A surface that mixes carboxylates with aromatic and aliphatic side chains poses a chemical problem, because a binder must cover the nonpolar groups without stranding the charges away from water. The site studied here, on a DUF2442 domain-containing protein from Gammaproteobacteria, presented such a mixture across its helices, strands and loops.

The target sequence was: MVITVKAAKYLENYRLSLVFDSGESGHVDLQDLVFKYDAASPLRDINYFKTFRLDEWATVIWDCGFDVSPETLYERATGKRVNWLQ

The starting design was an antibody Fv: VH: EVQLVESGGGLVQPGGSLRLSCAASGFTLSGSIMNWVRQAPGKGLEWVSYIITLINFPYYADSVKGRFTISRDNAKNSLYLQMNSLRAEDTAVYYCARQGAKNGPDYAPLAMEYWGQGTLVTVSS VL: DIVMTQSPLSLPVTPGEPASISCRSSQSRNPFSNRIKLDWYLQKPGQSPQLLIYLVSNRSSGVPDRFSGSGSGTDFTLKISRVEAEDVGVYYCMQRSGGLTFGQGTRLEIK

Predicted structure:
């Protein structure tokens, strides 16, 4: 099964509210990724973090090239695993 | 019409410094991600640095960290590369490039669509 | 950093025939992303590079539809369905998913 992000909304700090194509929704906190990876270092400026958007691959991305896969977002936002057999 | 014109290249001794400029026209530099890419004579392309102009955030290739500084001047609509502690392997044509997009509004500015003509830097004794 | 390896490095082609250029990355993704963001550039003789394809398969403005890109994981391909004399130059793939790195280039020549 392929999961995609239908909508994303900024909440506060490094947190987003997400809606998936499954109809499920949840919140995700990305602070650990933003501060762990050098590729995400521009996002540490919260004003830049807020510039996220959805791309053609239905995931959350920033213009600097950092992104987070829909599967990672889904698992973090819902606590459920993505089935890889669909 | 979008144009990028590099200048400031020349001959310099190892250990020396140069400042490259890239004058932009046909667009406002602010809000872009601007890049320097170099090409040693007879060799391929090597990415050097970008700057996220909105937040003044630079990012560098490992080969130039600590020696090169990218900057911009929004009032002059210009991009700069300060190159210090130059080495023979820094000899190259240096291009500035703007990350741009096809006409769509959504996923626009992630590839280098606009390039200058380049300026040659030669590091030699 | 992600290393991009192109093949072939030299590609002589008869006009009107198809051409195919391969680009392979040293890794499939960073730990939190599942795809390589890959672009293709052409540098014609004596010219600056120009963007052909962005994000694997999207043609840049003004690029003819005889150019197409495809791929996933670590393997990416640029195809030219019918090579024309104006297509001569060096083709570079570039990834922008972990740093920015170019492949070594593929020189396309008319034979």
């Amino acid at each position: 099964m392929v999961i995609t992000v239908k909508a994303a909304k900024y909440l506060e700090n490094y947190r987003l509210s997400l809606v998936f194509d499954s109809g499920e929704s949840g919140h995700v906190d990305l602070q650990d990724l933003v501060f762990k990876y050098d590729a995400a270092s521009p996002l540490r400026d919260i004003n830049y973090f807020k510039t996220f958007r959805l791309d053609e691959w239905a995931t959350v991305i920033w213009d600097c090239g950092f992104d987070v896969s829909p599967e990672t977002l889904y698992e973090r936002a819902t606590g459920k695993r993505v089935n890889w057999l669909q | 019409e979008v144009q990028l014109v590099e200048s400031g290249g020349g001959l310099v001794q190892p250990g020396g410094s140069l400042r490259l400029s890239c004058a932009a026209s046909g667009f406002t530099l602010s809000g872009s991600i601007m890049n320097w890419v170099r090409q040693a004579p007879g060799k391929g392309l090597e990415w050097v640095s970008y700057i996220i102009t909105l937040i003044n955030f630079p990012y560098y290739a490992d080969s130039v960290k600590g020696r090169f500084t990218i900057s911009r001047d929004n009032a002059k609509n210009s991009l700069y590369l300060q190159m210090n502690s130059l080495r023979a392997e820094d000899t190259a044509v240096y291009y500035c490039a703007r990350q741009g997009a096809k006409n769509g509004p959504d996923y626009a500015p992630l590839a280098m669509e606009y390039w200058g003509q380049g300026t040659l830097v030669t590091v030699s004794s | 950093d992600i290393v991009m390896t192109q093949s072939p490095l030299s590609l002589p082609v008869t006009p009107g025939e198809p051409a195919s250029i391969s680009c392979r990355s040293s890794q499939s993704r960073n730990p939190f992303s599942n795809r390589i963001k890959l672009d293709w550039y052409l540098q014609k003789p004596g010219q600056s590079p120009q963007l052909l394809i962005y994000l694997v398969s999207n043609r840049s403005s003004g690029v003819p539809d005889r150019f197409s890109g495809s791929g996933s994981g670590t393997d990416f391909t640029l195809k030219i369905s019918r090579v024309e004399a104006e297509d001569v130059g060096v083709y570079y793939c570039m990834q922008r998913s972990g740093g920015l790195t170019f492949g070594q280039g593929t020189r396309l020549e008319i034979k």

All structures and effects on binding came from computational prediction, and none was measured. Numbering is sequential along each chain, without an antibody convention; binder residues are marked VH or VL, and all others belong to the target.

The first variant carried VH Ile33Phe, and its predicted affinity worsened. The isoleucine, in CDR-H1, had rested against Asp63 and Cys64, whereas the phenylalanine could not be placed reliably. The ring may have been too bulky for this loop, and the starting design was retained.

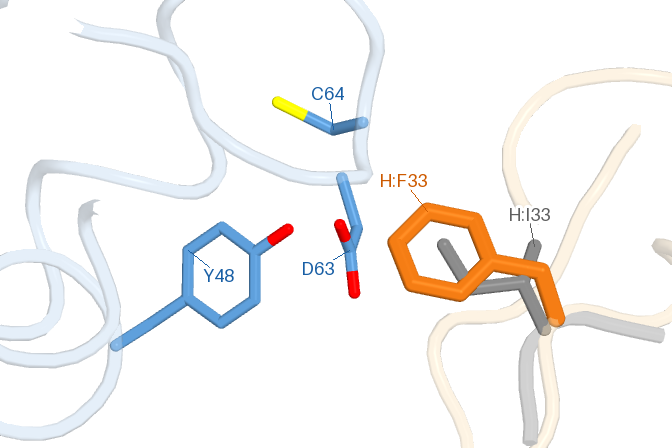
VH Ile33Phe near Tyr48, Asp63 and Cys64, with the old side chain gray, the new one orange and target residues blue, as in all close-ups. Only one of the repeated predictions is pictured each time, with dashes for its possible hydrogen bonds; the text goes by what most predictions agree on, which may be fewer bonds.

VL Arg35Leu left the modelled hold on the target far tighter than that of the starting design. In CDR-L1, the arginine had lain against Trp57; the leucine met Thr59, Ile61 and Asp67 and hydrogen-bonded to Asp67 through its backbone. Nearby, VL Phe32 reached Thr72, and it and VL Asn34 gained backbone hydrogen bonds, although a few packing contacts lapsed elsewhere. A compact, uncharged side chain probably let the loop settle against the target's strands. This variant became the best design so far.

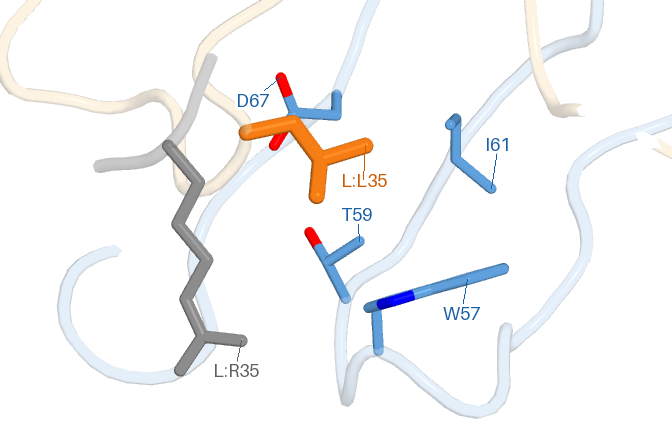
VL Arg35Leu with Trp57, Thr59, Ile61 and Asp67.

With VL Phe32Tyr engineered into that design, the target was predicted to find a far looser partner. The CDR-L1 phenylalanine had nestled among Leu33, Tyr37, Phe66 and Thr72, with backbone hydrogen bonds to Ser69. Tyrosine lost Phe66, Thr72 and one of those bonds, and its neighbours gave up contacts with Asp67. The largely nonpolar pocket apparently had no place for a hydroxyl, so phenylalanine stayed.

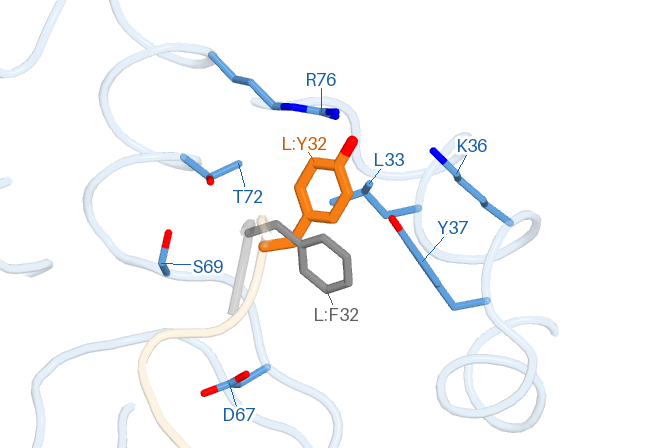
VL Phe32Tyr with surrounding residues including Leu33, Tyr37, Ser69 and Thr72.

The computed effect of VH Tyr107Phe, judged against the best design so far, was a reduction in binding. This CDR-H3 tyrosine had only grazed Asp55 and Trp57, and phenylalanine made no lasting contact. The hydrogen bond from VL Arg96 to the Cys64 backbone also disappeared. The hydroxyl may have suited these partly polar surroundings, though such faint contacts explained little. The substitution was dropped.

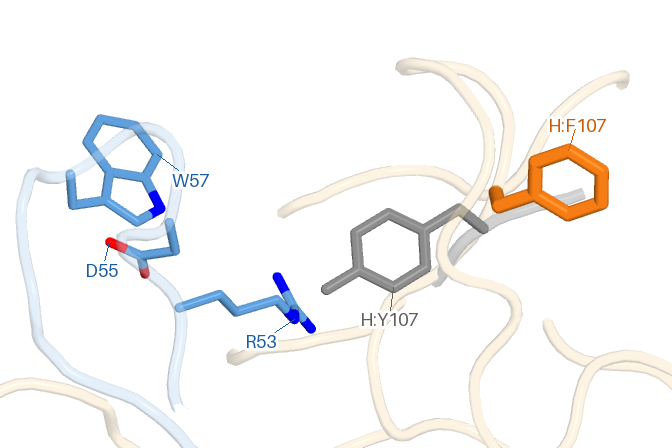
VH Tyr107Phe with Arg53, Asp55 and Trp57.

Next came VL Asn34Gln, for which predicted affinity improved. Both amides lay against Thr59, Ser69 and Pro70 and bonded to Asp67 through the CDR-L1 backbone. The extra methylene may have eased the fit, but the unchanged contacts did not account for the gain. Glutamine joined VL Leu35 in the best design so far.

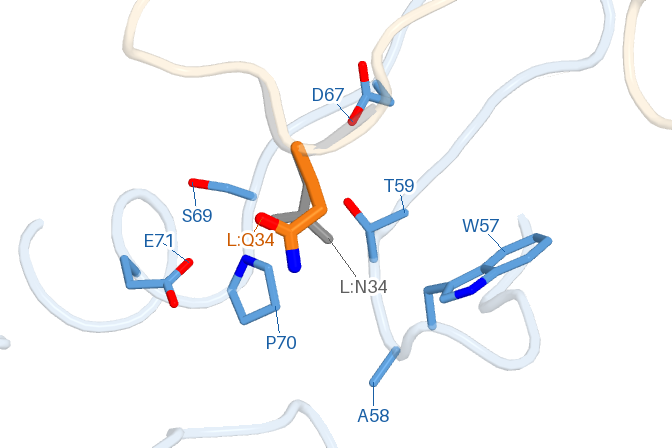
VL Asn34Gln with nearby residues including Thr59, Asp67, Ser69 and Pro70.

VL Gln34His left the modelled grip looser than that of the best design so far. Histidine preserved the contacts with Asp67, Ser69 and Pro70 but lost Thr59, and VL Arg96 again released Cys64. A rigid ring perhaps followed this surface less well than a flexible amide, and glutamine was kept.

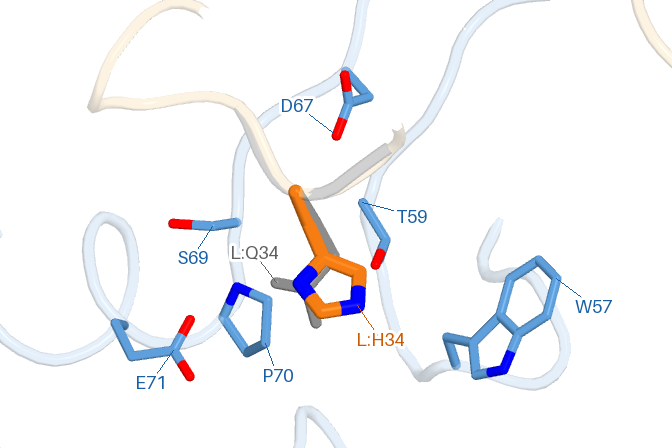
VL Gln34His with nearby residues including Thr59, Asp67, Ser69 and Pro70.

Given VH Tyr59Leu, the target was expected to find an essentially unchanged partner. The CDR-H2 tyrosine had touched and hydrogen-bonded to Asp38, while leucine made no persistent contact. That bond evidently added little, possibly because water could satisfy the carboxylate equally well. With nothing gained, tyrosine remained.

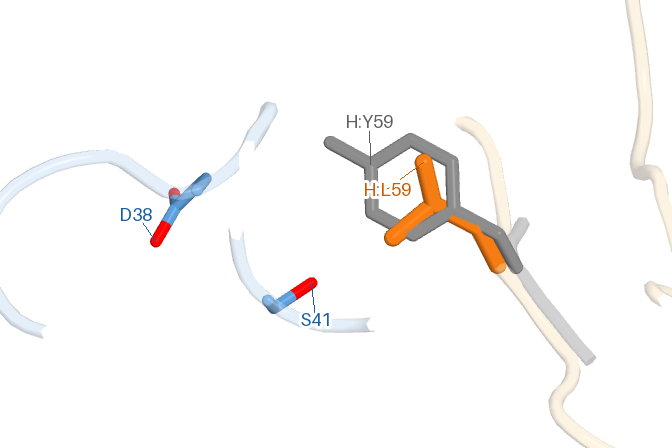
VH Tyr59Leu with Asp38 and Ser41.

The predicted effect of VL Ser33Tyr was a large reduction in binding. Serine had hydrogen-bonded to Asp67 from within the closely engaged stretch of CDR-L1, and no dependable position emerged for tyrosine. Its hydroxyl sits beyond a large ring and probably could not fit where the serine hydroxyl had. The variant was set aside.

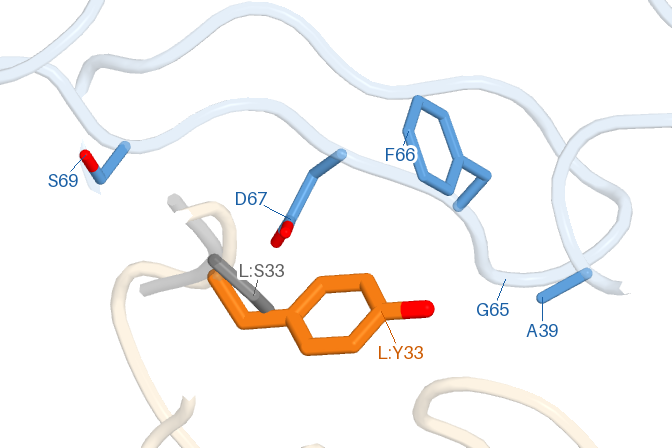
VL Ser33Tyr with Ala39, Gly65, Phe66, Asp67 and Ser69.

For VH Ile55Leu, computed affinity worsened. The CDR-H2 isoleucine had spanned Asp45 and Tyr48, but leucine reached only Tyr48, and a new contact between VL Asn58 and Trp57 did not compensate. Since the two side chains are isomers, the position of the branch seemed to matter. Isoleucine was retained.

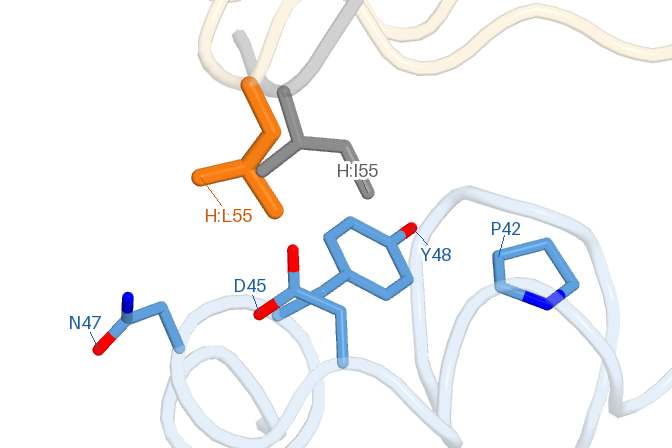
VH Ile55Leu with Pro42, Asp45, Asn47 and Tyr48.

VL Ser33Arg left the predicted hold far looser than that of the best design so far. Arginine might in principle have replaced the serine's hydrogen bond to Asp67 with a salt bridge, yet its placement remained uncertain. Together with the tyrosine result, this suggested too little room for a large side chain, even one of complementary charge. Serine stayed.

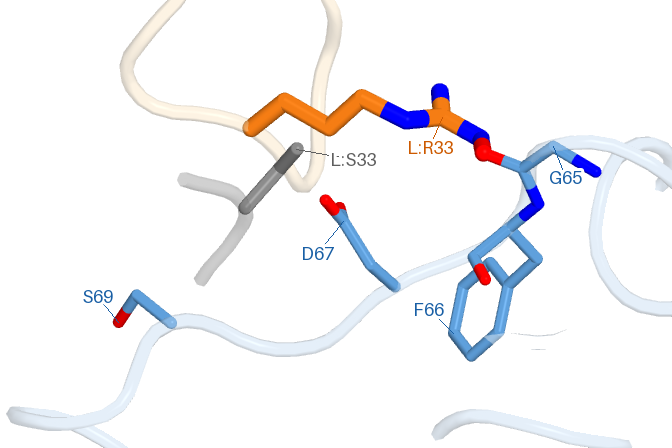
VL Ser33Arg with Gly65, Phe66, Asp67 and Ser69.

When VH Ile52Leu was introduced, the target was predicted to find a looser partner. Both side chains met Pro42 and Tyr48 from CDR-H2, so the differences lay elsewhere: VH Tyr59 stopped packing against Asp38, and VH Gln99 and VL Arg96 lost their bonds to the backbones of Asp63 and Cys64, respectively. The altered branching may have shifted the binder's seating, and the substitution was not adopted.

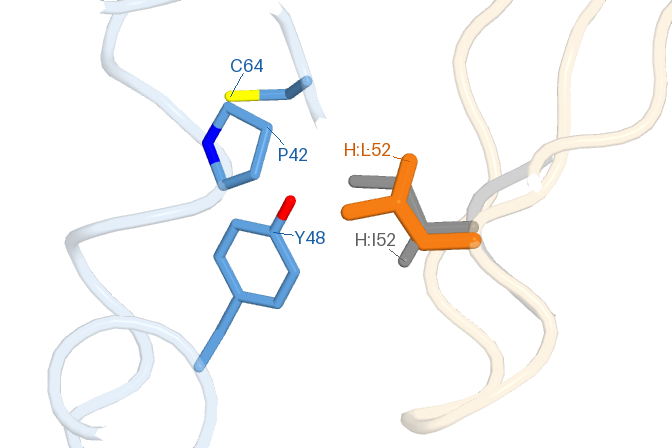
VH Ile52Leu with Pro42, Tyr48 and Cys64.

The modelled effect of VL Lys37Asn on binding was roughly neutral. Asparagine preserved this CDR-L1 position's packing and hydrogen bond at Gly65 but gave up the salt bridge to Asp67, and CDR-H3 shed contacts with Arg53, Asp63 and Gly65. The charge pair thus appeared dispensable, perhaps because its attraction barely repaid the cost of displacing water. Lysine was carried forward.

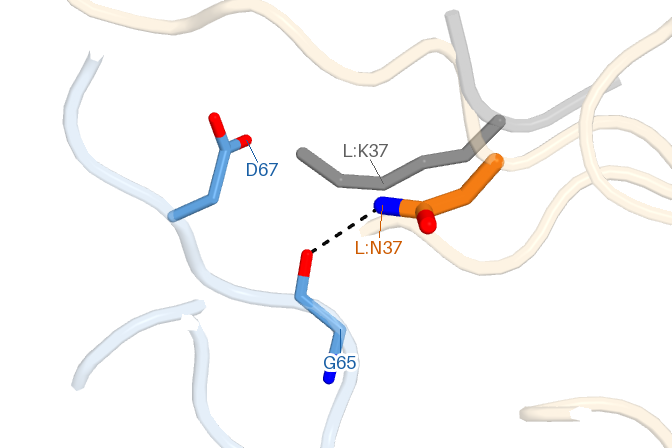
VL Lys37Asn with Gly65 and Asp67.

With VL Phe32Val, predicted affinity worsened sharply. Valine still touched Leu33, Tyr37 and Phe66 but, like tyrosine, lost Thr72 and one bond to Ser69. VL Lys37 gained packing, while VL Leu35 and CDR-H3 lost some. Valine presumably underfilled a pocket that suited a large, wholly nonpolar ring, and phenylalanine was kept.

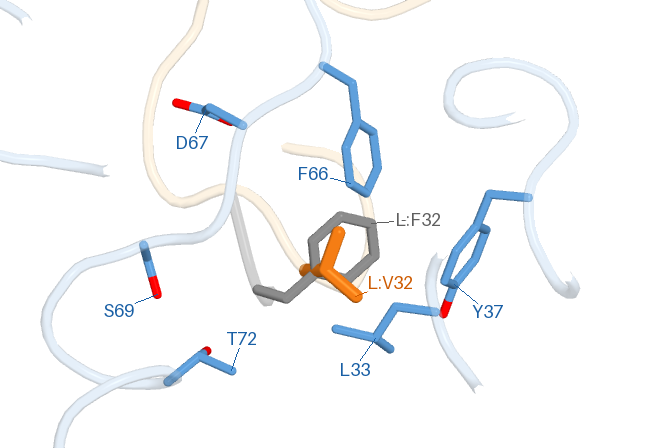
VL Phe32Val with Leu33, Tyr37, Phe66, Asp67, Ser69 and Thr72.

VH Phe57Ile left the computed grip looser than that of the best design so far. The CDR-H2 ring had covered Ser41 and Pro42, whereas isoleucine merely brushed Asp45, and VH Tyr59 exchanged Asp38 for Pro42. Aromatic faces pack well against proline, and because the Asp38 contact had proved expendable, losing the ring was the likelier cause. The variant was discarded.

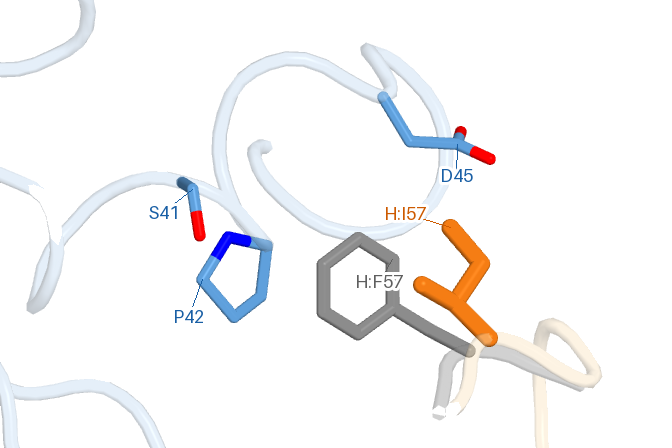
VH Phe57Ile with Ser41, Pro42 and Asp45.

With VL Ser97Glu in place, the target was predicted to find a tighter partner. Serine and glutamate alike made only marginal contact with Ala39 from CDR-L3, so the contacts left the gain unexplained; an effect on the loop's own conformation was one possibility. The substitution was adopted.

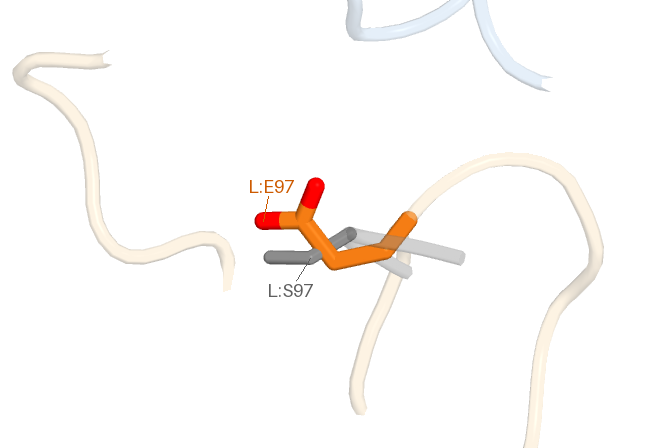
VL Ser97Glu, with no target residue close enough to be drawn.

This last variant was the best overall, combining Asn34Gln, Arg35Leu and Ser97Glu, all in VL. It was predicted to bind far better than the starting design, through a confidently modelled interface.

Its sequence was: VH: EVQLVESGGGLVQPGGSLRLSCAASGFTLSGSIMNWVRQAPGKGLEWVSYIITLINFPYYADSVKGRFTISRDNAKNSLYLQMNSLRAEDTAVYYCARQGAKNGPDYAPLAMEYWGQGTLVTVSS VL: DIVMTQSPLSLPVTPGEPASISCRSSQSRNPFSQLIKLDWYLQKPGQSPQLLIYLVSNRSSGVPDRFSGSGSGTDFTLKISRVEAEDVGVYYCMQREGGLTFGQGTRLEIK

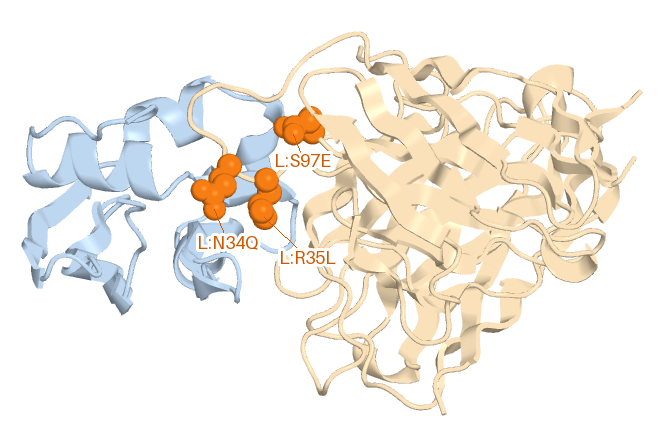
The final complex, with the target pale blue, the binder pale orange and side chains differing from the start as orange spheres.

Taken together, the predictions favored a CDR-L1 that fitted closely along the target from Gly65 to Ser69. This called for phenylalanine at VL 32 among Leu33, Tyr37, Phe66 and Thr72, a small hydrogen-bonding serine at VL 33 beside Asp67, a flexible glutamine at VL 34 and a nonpolar leucine at VL 35. At the patch around Pro42 and Tyr48, they favored β-branched isoleucines at VH 52 and 55 and an aromatic ring at VH 57. Isoleucine at VH 33, tyrosine at VH 107 and glutamate at VL 97 were also preferred, for less evident reasons, whereas the Asp38 hydrogen bond and the Asp67 salt bridge could each be spared. The changes to avoid were added bulk at VL 33 or VH 33, a hydroxylated or smaller side chain at VL 32, histidine at VL 34, and aliphatic replacements that reshaped CDR-H2 at VH 52, 55 or 57.